Engineer: The target is tubulin-specific chaperone A from Monodopsidaceae, possibly just one domain of it. Its sequence: MGSLTDQNTAGTDELLRQLKIKVGVARRLIKEAASYEKEAAAQEQKIAGMRTEGRDSYDIKKQEEVLQESYMMIPDSKSRLQAALEHLAAFLTQSRDVKEVQESDVYAEANELATQLVTADSSG

The binder is an antibody Fv with a heavy chain (HC) and a light chain (LC), starting from: VH: EVKLLESGGGLVQPGGSQKLSCAASGFTLNNAWMSWVRQAPGKGLEWIGEIEKYGNKTNYTPSLKDKFIISRDNAKNTLYLQMSKVRSEDTALYYCARRTNIPEYYWGQGTTLTVSS VL: DIVMTQAAFSNPVTLGTSASISCRSSKSLLKSDGLSSLYWYLQKPGQSPQLLIYQGVLRLSGVPDRFSSSGSGTDFTLRISRVEAEDVGVYYCAQYLEKPFTFGGGTKLEIK

This is the structural model for those sequences.
């Protein structure tokens, strides 16, 4: 596991660069997860319409194959997002005393994104 | 399963014309931008161009713009590359690729064009 | 056109050790969202290219976590920890920031 010792040797500009990247990754994965869910919902409506119209079963099966791809990607995309949010939260904790990080324009968004991490305050 | 299968390669004389095809299955072409990429023997990859999901726009590498025409037939779920005035340097393995934001390229297996006398 | 530059060969590595592959762009690939429009592909012998890393740092689903990428807008490094025999092939970087989209010349991973 990489440590913040590496970040201390790279200086504060490197810490800011890493923060911006981690925020960008989290934002992108949120969009990806939402995109798969939206695509699946739209495809479900399309298939339902095709069945109501009495469309050919071969054509419907091709569309169901597209839908299945979206279903397979949703849990994977959410898992990747959770991991990205965990990395971001850990970074914020490990860099909490660095003024340049706290004063950066991206810091507020980083903390907002980190709050989207499901807190495990209840023992499962 | 999503598949892209290129065809139409083979031997062509210099100055000739050839049309390559890319048949898509497992998705409809009107949901994706499509691209052609080529790889000359022993060389790296070269982007040829792309076509918008509805066919309203194409973009090409400038040096290839007047030689290559990308088109699509969504009813046949097929992408095309029309090549004219081919030269020996156009000898390559030609790939079609599905361009999306996620993932950004899914590639076919390629079809080989050989330009030789 | 954005020129993508790679060395033709990596430093040879022993199986199970780490490899690094460098890529440099003639122009910053950094976007306003904080990510770079940089992509890494592996082309195994006899196969079509397969995407490993997109948006500069994101691993495609199914790509092992021993692959990682880092970079600073124009200088990018793909790292492969614990190199396996199946990692042999040619690695290409690519940019999709500006058309024409362009690829590096490819770097062949060599095993000692």
């Amino acid at each position: 596991m990489g440590s913040l010792t590496d970040q201390n040797t790279a200086g504060t500009d490197e810490l800011l660069r890493q923060l911006k990247i981690k925020v960008g990754v989290a934002r992108r994965l949120i969009k990806e997860a939402a995109s798969y869910e939206k695509e699946a919902a739209a495809q479900e409506q399309k298939i339902a319409g095709m069945r109501t119209e009495g469309r050919d079963s071969y054509d419907i099966k091709k569309q169901e194959e597209v839908l299945q791809e979206s279903y397979m990607m949703i849990p994977d995309s959410k898992s990747r997002l959770q991991a990205a949010l965990e990395h971001l939260a850990a970074f914020l904790t490990q860099s909490r005393d660095v003024k340049e990080v706290q004063e950066s324009d991206v810091y507020a968004e980083a903390n907002e994104l980190a709050t989207q991490l499901v807190t495990a305050d209840s023992s499962g | 399963e999503v598949k892209l299968l290129e065809s139409g390669g083979g031997l062509v004389q210099p100055g000739g014309s050839q049309k390559l095809s890319c048949a898509a299955s497992g998705f409809t072409l009107n949901n994706a931008w499509m691209s052609w990429v080529r790889q000359a023997p022993g060389k790296g990859l070269e982007w040829i161009g792309e076509i918008e999901k509805y066919g309203n726009k194409t973009n090409y590498t400038p040096s290839l713009k007047d030689k290559f025409i990308i088109s699509r037939d969504n009813a046949k779920n097929t992408l095309y590359l029309q090549m004219s005035k081919v030269r020996s340097e156009d000898t390559a393995l030609y790939y079609c690729a599905r361009r999306t934001n996620i993932p950004e390229y899914y590639w076919g297996q390629g079809t080989t064009l050989t330009v030789s006398s | 056109d954005i020129v993508m530059t790679q060395a033709a060969f990596s430093n040879p590595v022993t199986l199970g050790t780490s490899a690094s592959i460098s890529c440099r762009s003639s122009k910053s690939l950094l976007k306003s969202d904080g990510l770079s429009s940089l992509y890494w592909y592996l082309q195994k012998p006899g196969q079509s290219p397969q995407l490993l890393i997109y948006q500069g740092v994101l691993r495609l689903s199914g790509v092992p976590d021993r692959f990682s990428s880092s970079g600073s807008g124009t200088d990018f490094t793909l790292r492969i920890s614990r190199v396996e025999a199946e990692d042999v092939g040619v690695y290409y970087c690519a940019q999709y920031l500006e058309k024409p989209f362009t690829f590096g010349g490819g770097t062949k991973l060599e095993i000692k």

Where does it sit?

Analyst: On a helical surface, where target Ile21, Val25 and Leu29 lie among charged residues such as Arg28, Glu32 and Arg80. All structures and outcomes here are computed predictions about the interface, not measurements. Numbering is sequential along each chain; binder residues carry HC or LC, and unmarked residues are the target's.

Engineer: LC Leu35, in CDR-L1, packs against Gly24, Val25 and Arg28. Would swapping the starting design for LC L35N improve predicted binding?

Analyst: No, a large setback, with no reliable pose. Asparagine is shorter and polar, so it probably covers this largely nonpolar spot poorly.

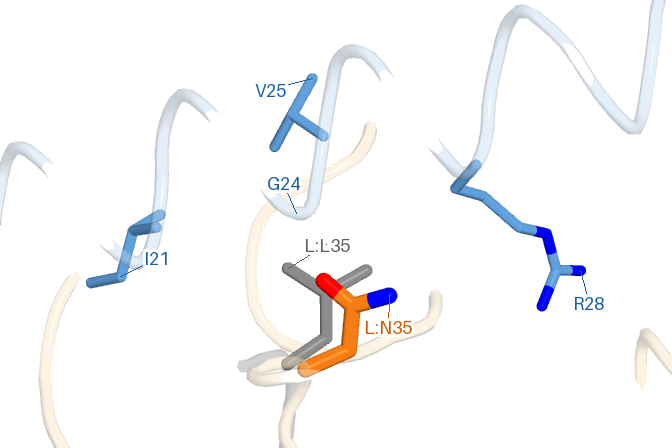
LC L35N overlaid on the earlier pose near Gly24, Val25 and Arg28, with the old side chain gray, the new one orange and target residues blue. Only one of the repeated predictions is pictured each time, with dashes for its possible hydrogen bonds; the text counts only contacts that most of the models share.

Engineer: LC D33E/L35Y changes that leucine and LC Asp33, which grazes Gly24 and Arg27. Does it make the modelled association less stable?

Analyst: Yes, much less, and the binder cannot be placed with confidence. Tyrosine may be too bulky where leucine fits, but either replacement could be responsible.

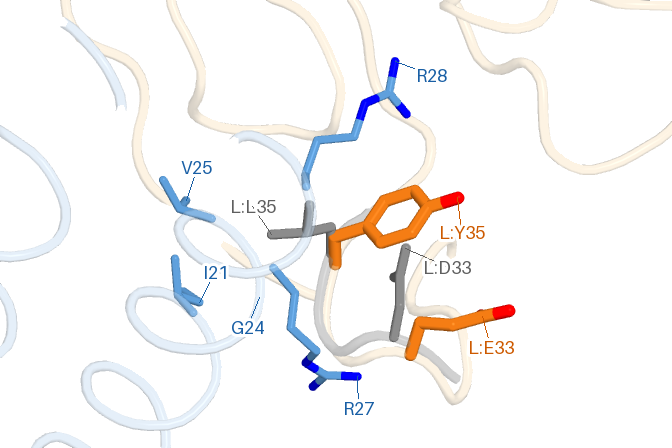
LC D33E/L35Y overlaid on the earlier pose beside Gly24, Val25, Arg27 and Arg28.

Engineer: HC Ile102, in CDR-H3, rests against Glu32 and Tyr36. Is HC I102R predicted to be affinity-enhancing, affinity-reducing or neutral?

Analyst: Affinity-enhancing in the prediction, so it becomes the best design so far. Arginine still packs against Tyr36 and adds a salt bridge to Glu39, although the backbone hydrogen bond between LC Gly71 and Arg17 goes. A long side chain with a positive tip likely suits an aromatic ring flanked by acids.

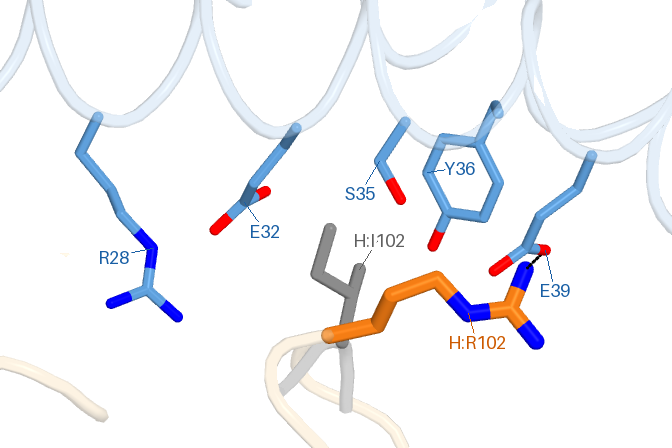
HC I102R with Glu32, Tyr36 and Glu39.

Engineer: LC Gly34 only brushes Lys20 and Ile21, while LC Arg59 in CDR-L2 has a backbone hydrogen bond with Arg80. Would moving to LC G34V/R59I help, according to the model?

Analyst: No, it is a major setback. The binder takes a different pose, with LC Val34 against Thr93 and LC Ile59 making no lasting contact. The original fit seems disrupted, though by which replacement is unclear.

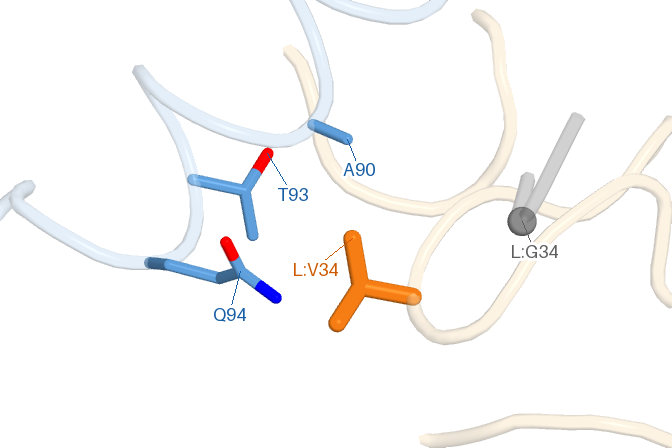
LC G34V near Ala90, Thr93 and Gln94, with the old binder overlaid on the new pose.

Engineer: LC G34N alters that same lightly touching glycine by itself. Is the computed association less stable?

Analyst: No, it becomes more stable, and this is now the best design so far. Asparagine packs against Lys20, presumably filling space that glycine leaves empty. That appears to outweigh losing a backbone hydrogen bond between LC Asp33 and Arg27.

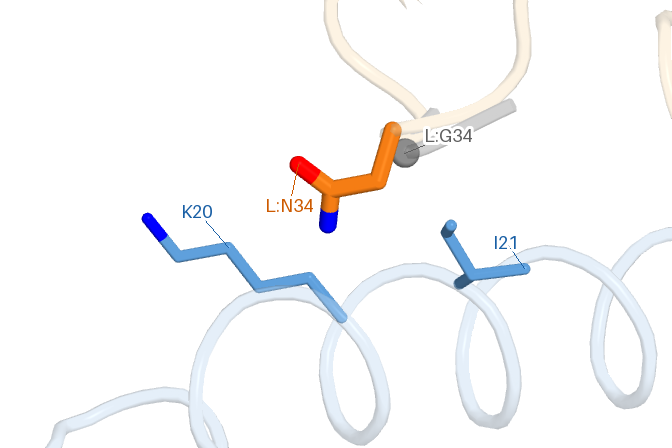
LC G34N beside Lys20 and Ile21.

Engineer: Next is HC T28D/LC N34Y. HC Thr28, in CDR-H1, just reaches Gln63, and LC Asn34 lies against Lys20. How would you classify its predicted effect on affinity?

Analyst: Enhancing, and both replacements are carried forward. HC Asp28 forms a salt bridge with Lys46, while LC Tyr34 covers Lys20, Val23 and Val106. Charge pairing and broader nonpolar packing are both plausible contributors, and their shares cannot be separated.

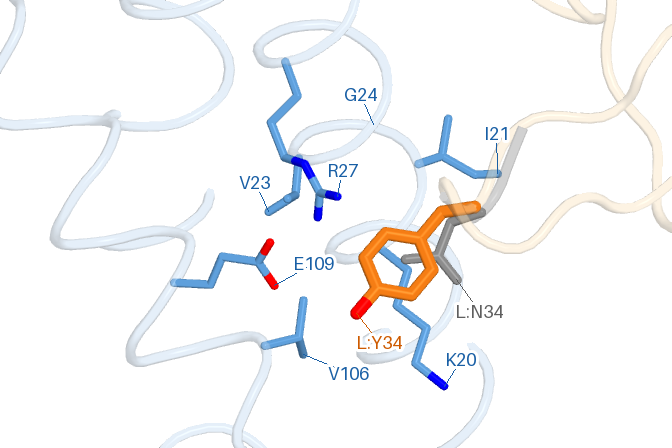
LC N34Y with Lys20, Val23 and Val106.

Engineer: In CDR-L2, LC Leu58 nestles against Val25, Arg28 and Leu29, whereas LC Leu60 has no consistent target contact. Would LC L58M/L60A improve on the best design so far?

Analyst: No, it is predicted to be a lateral change and is not kept. Methionine meets the same residues, alanine stays out of contact, and LC Ser61 gains packing against Met73. One flexible hydrophobic side chain seems to stand in for another.

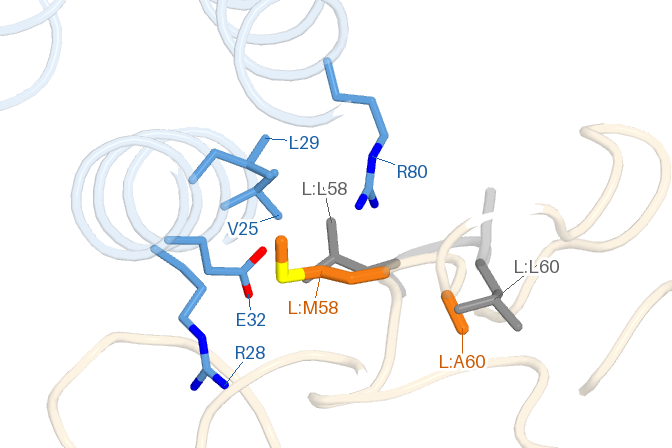
LC L58M/L60A near Val25, Arg28 and Leu29.

Engineer: HC Arg102 packs and hydrogen-bonds with Tyr36 and pairs with Glu39. Framework residue LC Tyr54 lies against Arg28 and Glu32 and hydrogen-bonds to Glu32 and Arg80. Does HC R102M/LC Y54R destabilize the modelled complex?

Analyst: Yes, severely, leaving no dependable pose. Methionine cannot form the salt bridge, and the new arginine would put positive charge near Arg28 and Arg80. Either could explain it.

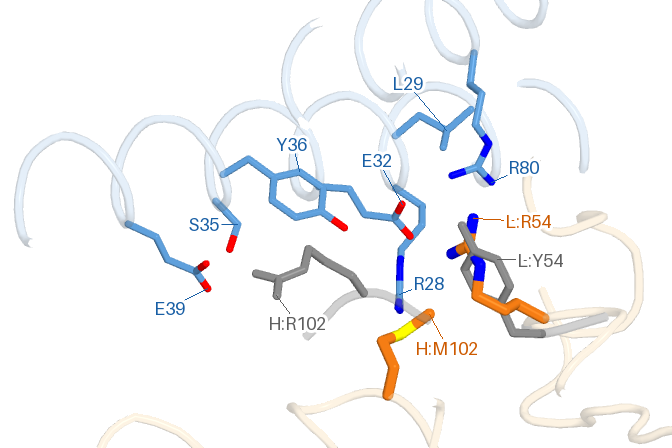
HC R102M/LC Y54R overlaid on the earlier pose among Arg28, Glu32, Tyr36, Glu39 and Arg80.

Engineer: Take LC L60A alone, at the leucine with no regular target contact. Is it expected to raise affinity, lower it or be neutral?

Analyst: Neutral in the model. Alanine does not engage the target either, which probably explains the tolerance. Neighboring LC Ser61 loses its hydrogen bond to Asp76 without evident cost.

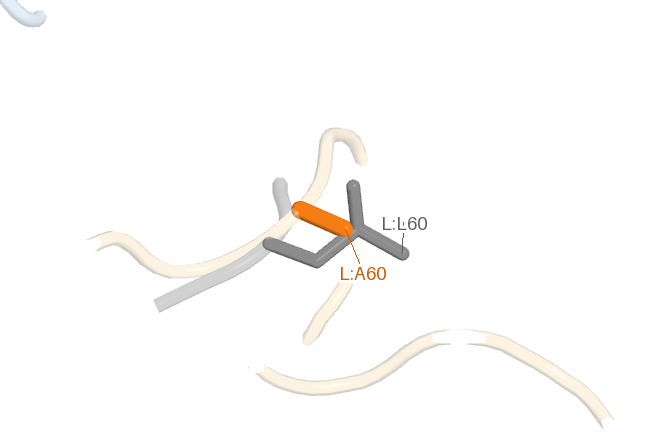
LC L60A, with no target residue close enough to be drawn.

Engineer: And LC L58M alone, at the leucine against Val25, Arg28 and Leu29? Would that swap improve predicted binding?

Analyst: No, it is a sideways step. Methionine keeps those contacts, suggesting that this patch does not require leucine's exact shape.

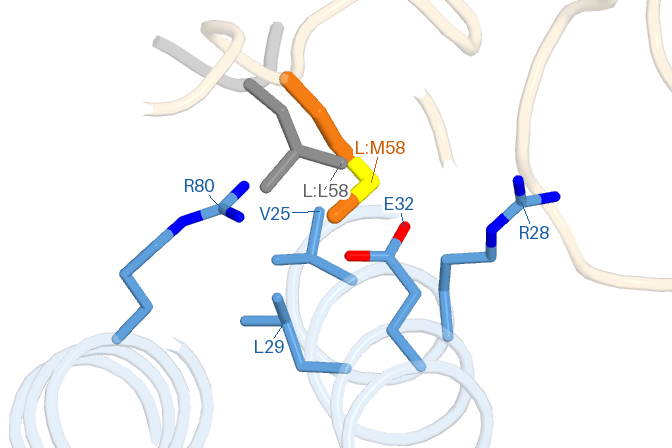
LC L58M beside Val25, Arg28 and Leu29.

Engineer: HC R102K/LC L58D changes that leucine along with the arginine that engages Tyr36 and Glu39. Does the computed association lose stability?

Analyst: Yes, a great deal, and no trustworthy pose emerges. Burying aspartate against Val25 and Leu29 would likely be costly. Lysine keeps the positive charge but lacks arginine's flat, hydrogen-bonding head, so it may contribute too.

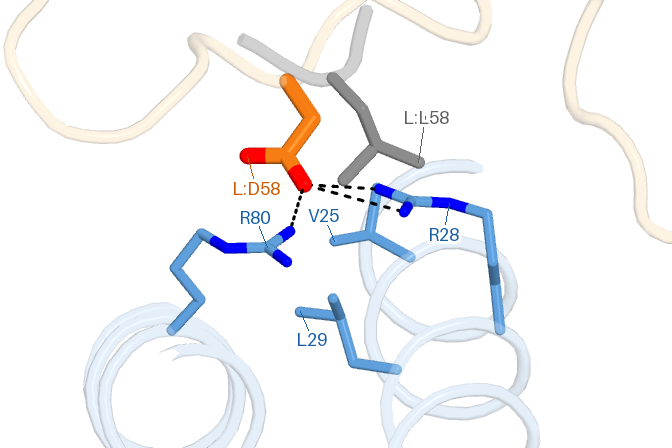
LC L58D near Val25, Arg28, Leu29 and Arg80.

Engineer: LC Tyr54 contacts Arg28, Glu32 and Arg80, and LC Gln55 leans on Arg28. Which affinity class is predicted for LC Y54V/Q55G?

Analyst: Strongly affinity-reducing, with the binder's placement uncertain. Valine lacks tyrosine's ring and hydroxyl, and glycine has no side chain, so together they probably strip away packing around Arg28 as well as hydrogen bonds.

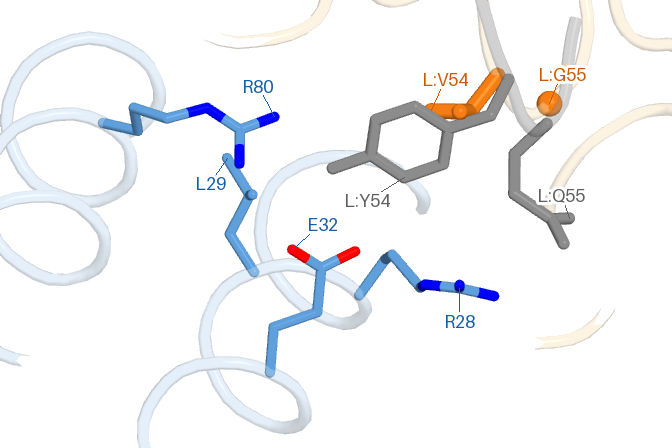
LC Y54V/Q55G overlaid on the earlier pose near Arg28, Glu32 and Arg80.

Engineer: LC Asp33 now makes only glancing contact with Gly24. Would adopting LC D33N be an improvement in the model?

Analyst: No, a large predicted setback, without a convincing pose. So faint a contact does not explain that. Aspartate might shape CDR-L1 or complement nearby basic target residues, but both are guesses.

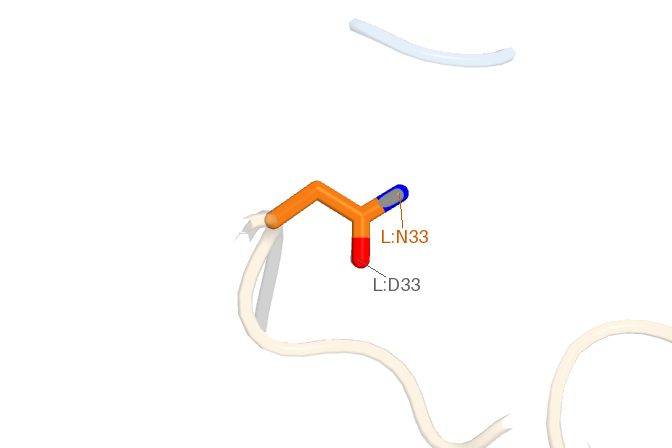
LC D33N overlaid on the earlier pose, with no target residue near enough to be drawn.

Engineer: HC Asn101, in CDR-H3, has a backbone hydrogen bond with Arg28 and another bond to Ser35. Does HC N101Q make the predicted association less stable?

Analyst: No, stability is about the same. Glutamine loses those bonds and only skims Arg28, so they may add little overall.

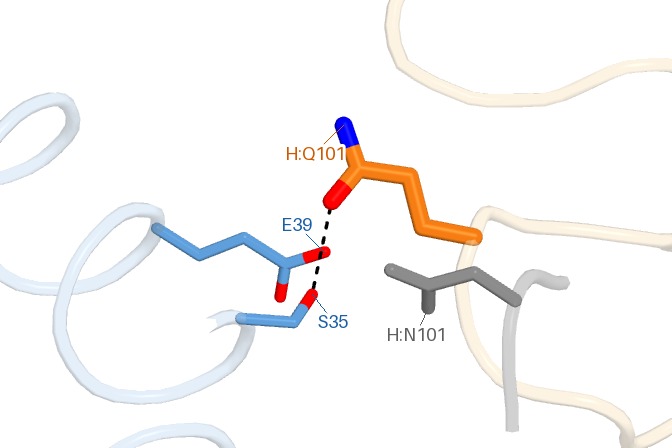
HC N101Q near Ser35 and Glu39.

Engineer: LC L58V/Y96Q changes the leucine against Val25, Arg28 and Leu29, plus a CDR-L3 tyrosine with no persistent target contact. Is its computed effect on affinity enhancing, reducing or neutral?

Analyst: Neutral. Valine packs against Val25 alone, and LC Gln96 stays out of contact. A smaller hydrophobic residue appears sufficient at LC position 58, at least in this pairing.

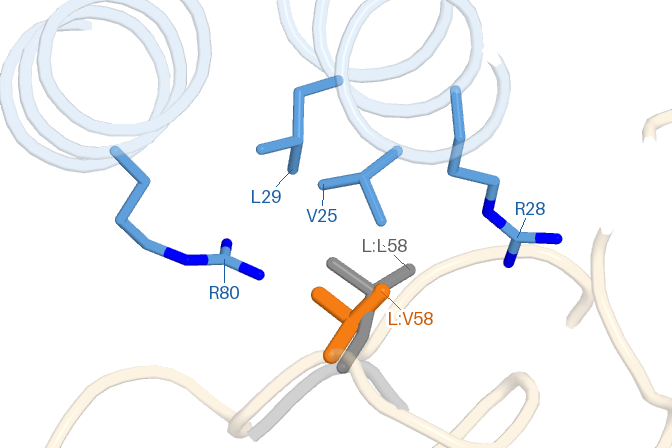
LC L58V with Val25, Arg28 and Leu29.

Engineer: HC Gly26, in CDR-H1, hardly reaches Val66. Would switching to HC G26F improve expected binding?

Analyst: No, the prediction is about level. Phenylalanine also just grazes Val66, so its ring apparently finds little to pack against.

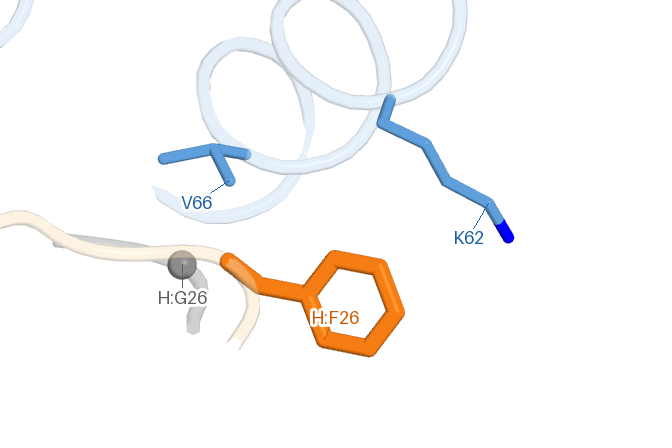
HC G26F near Lys62 and Val66, with the old binder overlaid on the new pose.

Engineer: HC N101K/LC L58F replaces the asparagine bonded to Arg28 and Ser35 and the leucine against Val25, Arg28 and Leu29. Is the modelled association less stable?

Analyst: Yes, less stable. Lysine keeps the backbone bond to Arg28 but not the Ser35 bond, and phenylalanine retains leucine's partners. Elsewhere, LC Tyr54 loses its hydrogen bond to Arg80, LC Val57 its packing against Ile21, and LC Ser61 its bond to Asp76. The bulky ring may displace CDR-L2, though lysine's charge near Arg28 could also matter.

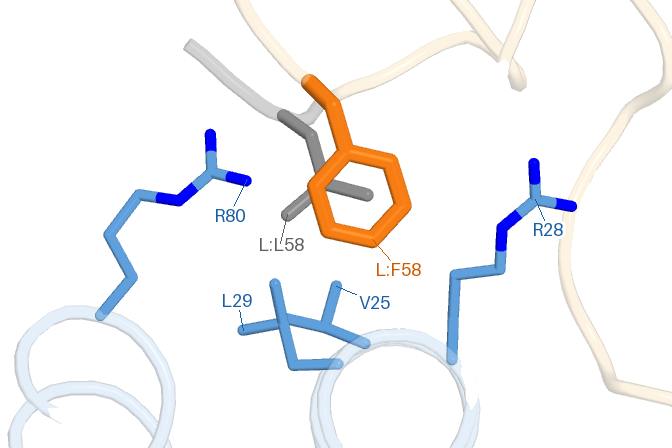
LC L58F beside Val25, Arg28, Leu29 and Arg80.

Engineer: Which design is best overall?

Analyst: The mutant carrying HC T28D/I102R and LC G34Y, the tyrosine having arrived by way of asparagine. It is predicted to bind far better than the start, with a confidently modelled interface. Its sequence: VH: EVKLLESGGGLVQPGGSQKLSCAASGFDLNNAWMSWVRQAPGKGLEWIGEIEKYGNKTNYTPSLKDKFIISRDNAKNTLYLQMSKVRSEDTALYYCARRTNRPEYYWGQGTTLTVSS VL: DIVMTQAAFSNPVTLGTSASISCRSSKSLLKSDYLSSLYWYLQKPGQSPQLLIYQGVLRLSGVPDRFSSSGSGTDFTLRISRVEAEDVGVYYCAQYLEKPFTFGGGTKLEIK

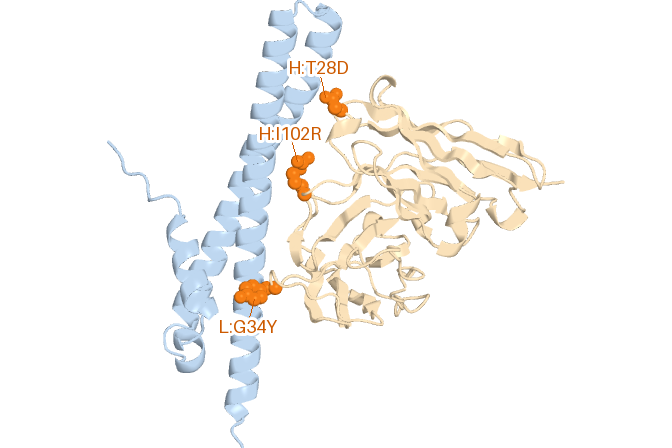
The whole final complex, with the target pale blue, the binder pale orange and side chains that differ from the start as orange spheres.

Engineer: So what does this target want from a binder?

Analyst: The predictions favor a light-chain core around Val25, Arg28 and Leu29. That means leucine at LC 35, an aliphatic side chain such as leucine or methionine at LC 58, and LC Tyr54 and LC Gln55 against Arg28, with the tyrosine bonding to Glu32 and Arg80. Around that core they favor arginine at HC 102 for Tyr36 and Glu39 and, as a jointly tested pair, tyrosine at LC 34 over Lys20, Val23 and Val106 with aspartate at HC 28 facing Lys46.

They argue against asparagine at LC 35 and for keeping LC Asp33 despite its faint contact. Combined replacements also counsel caution with charge or an aromatic ring at LC 58, and with replacing LC Tyr54, LC Arg59 or HC Arg102. The replacements tried at HC 26, LC 60 and LC 96 offer no predicted gain.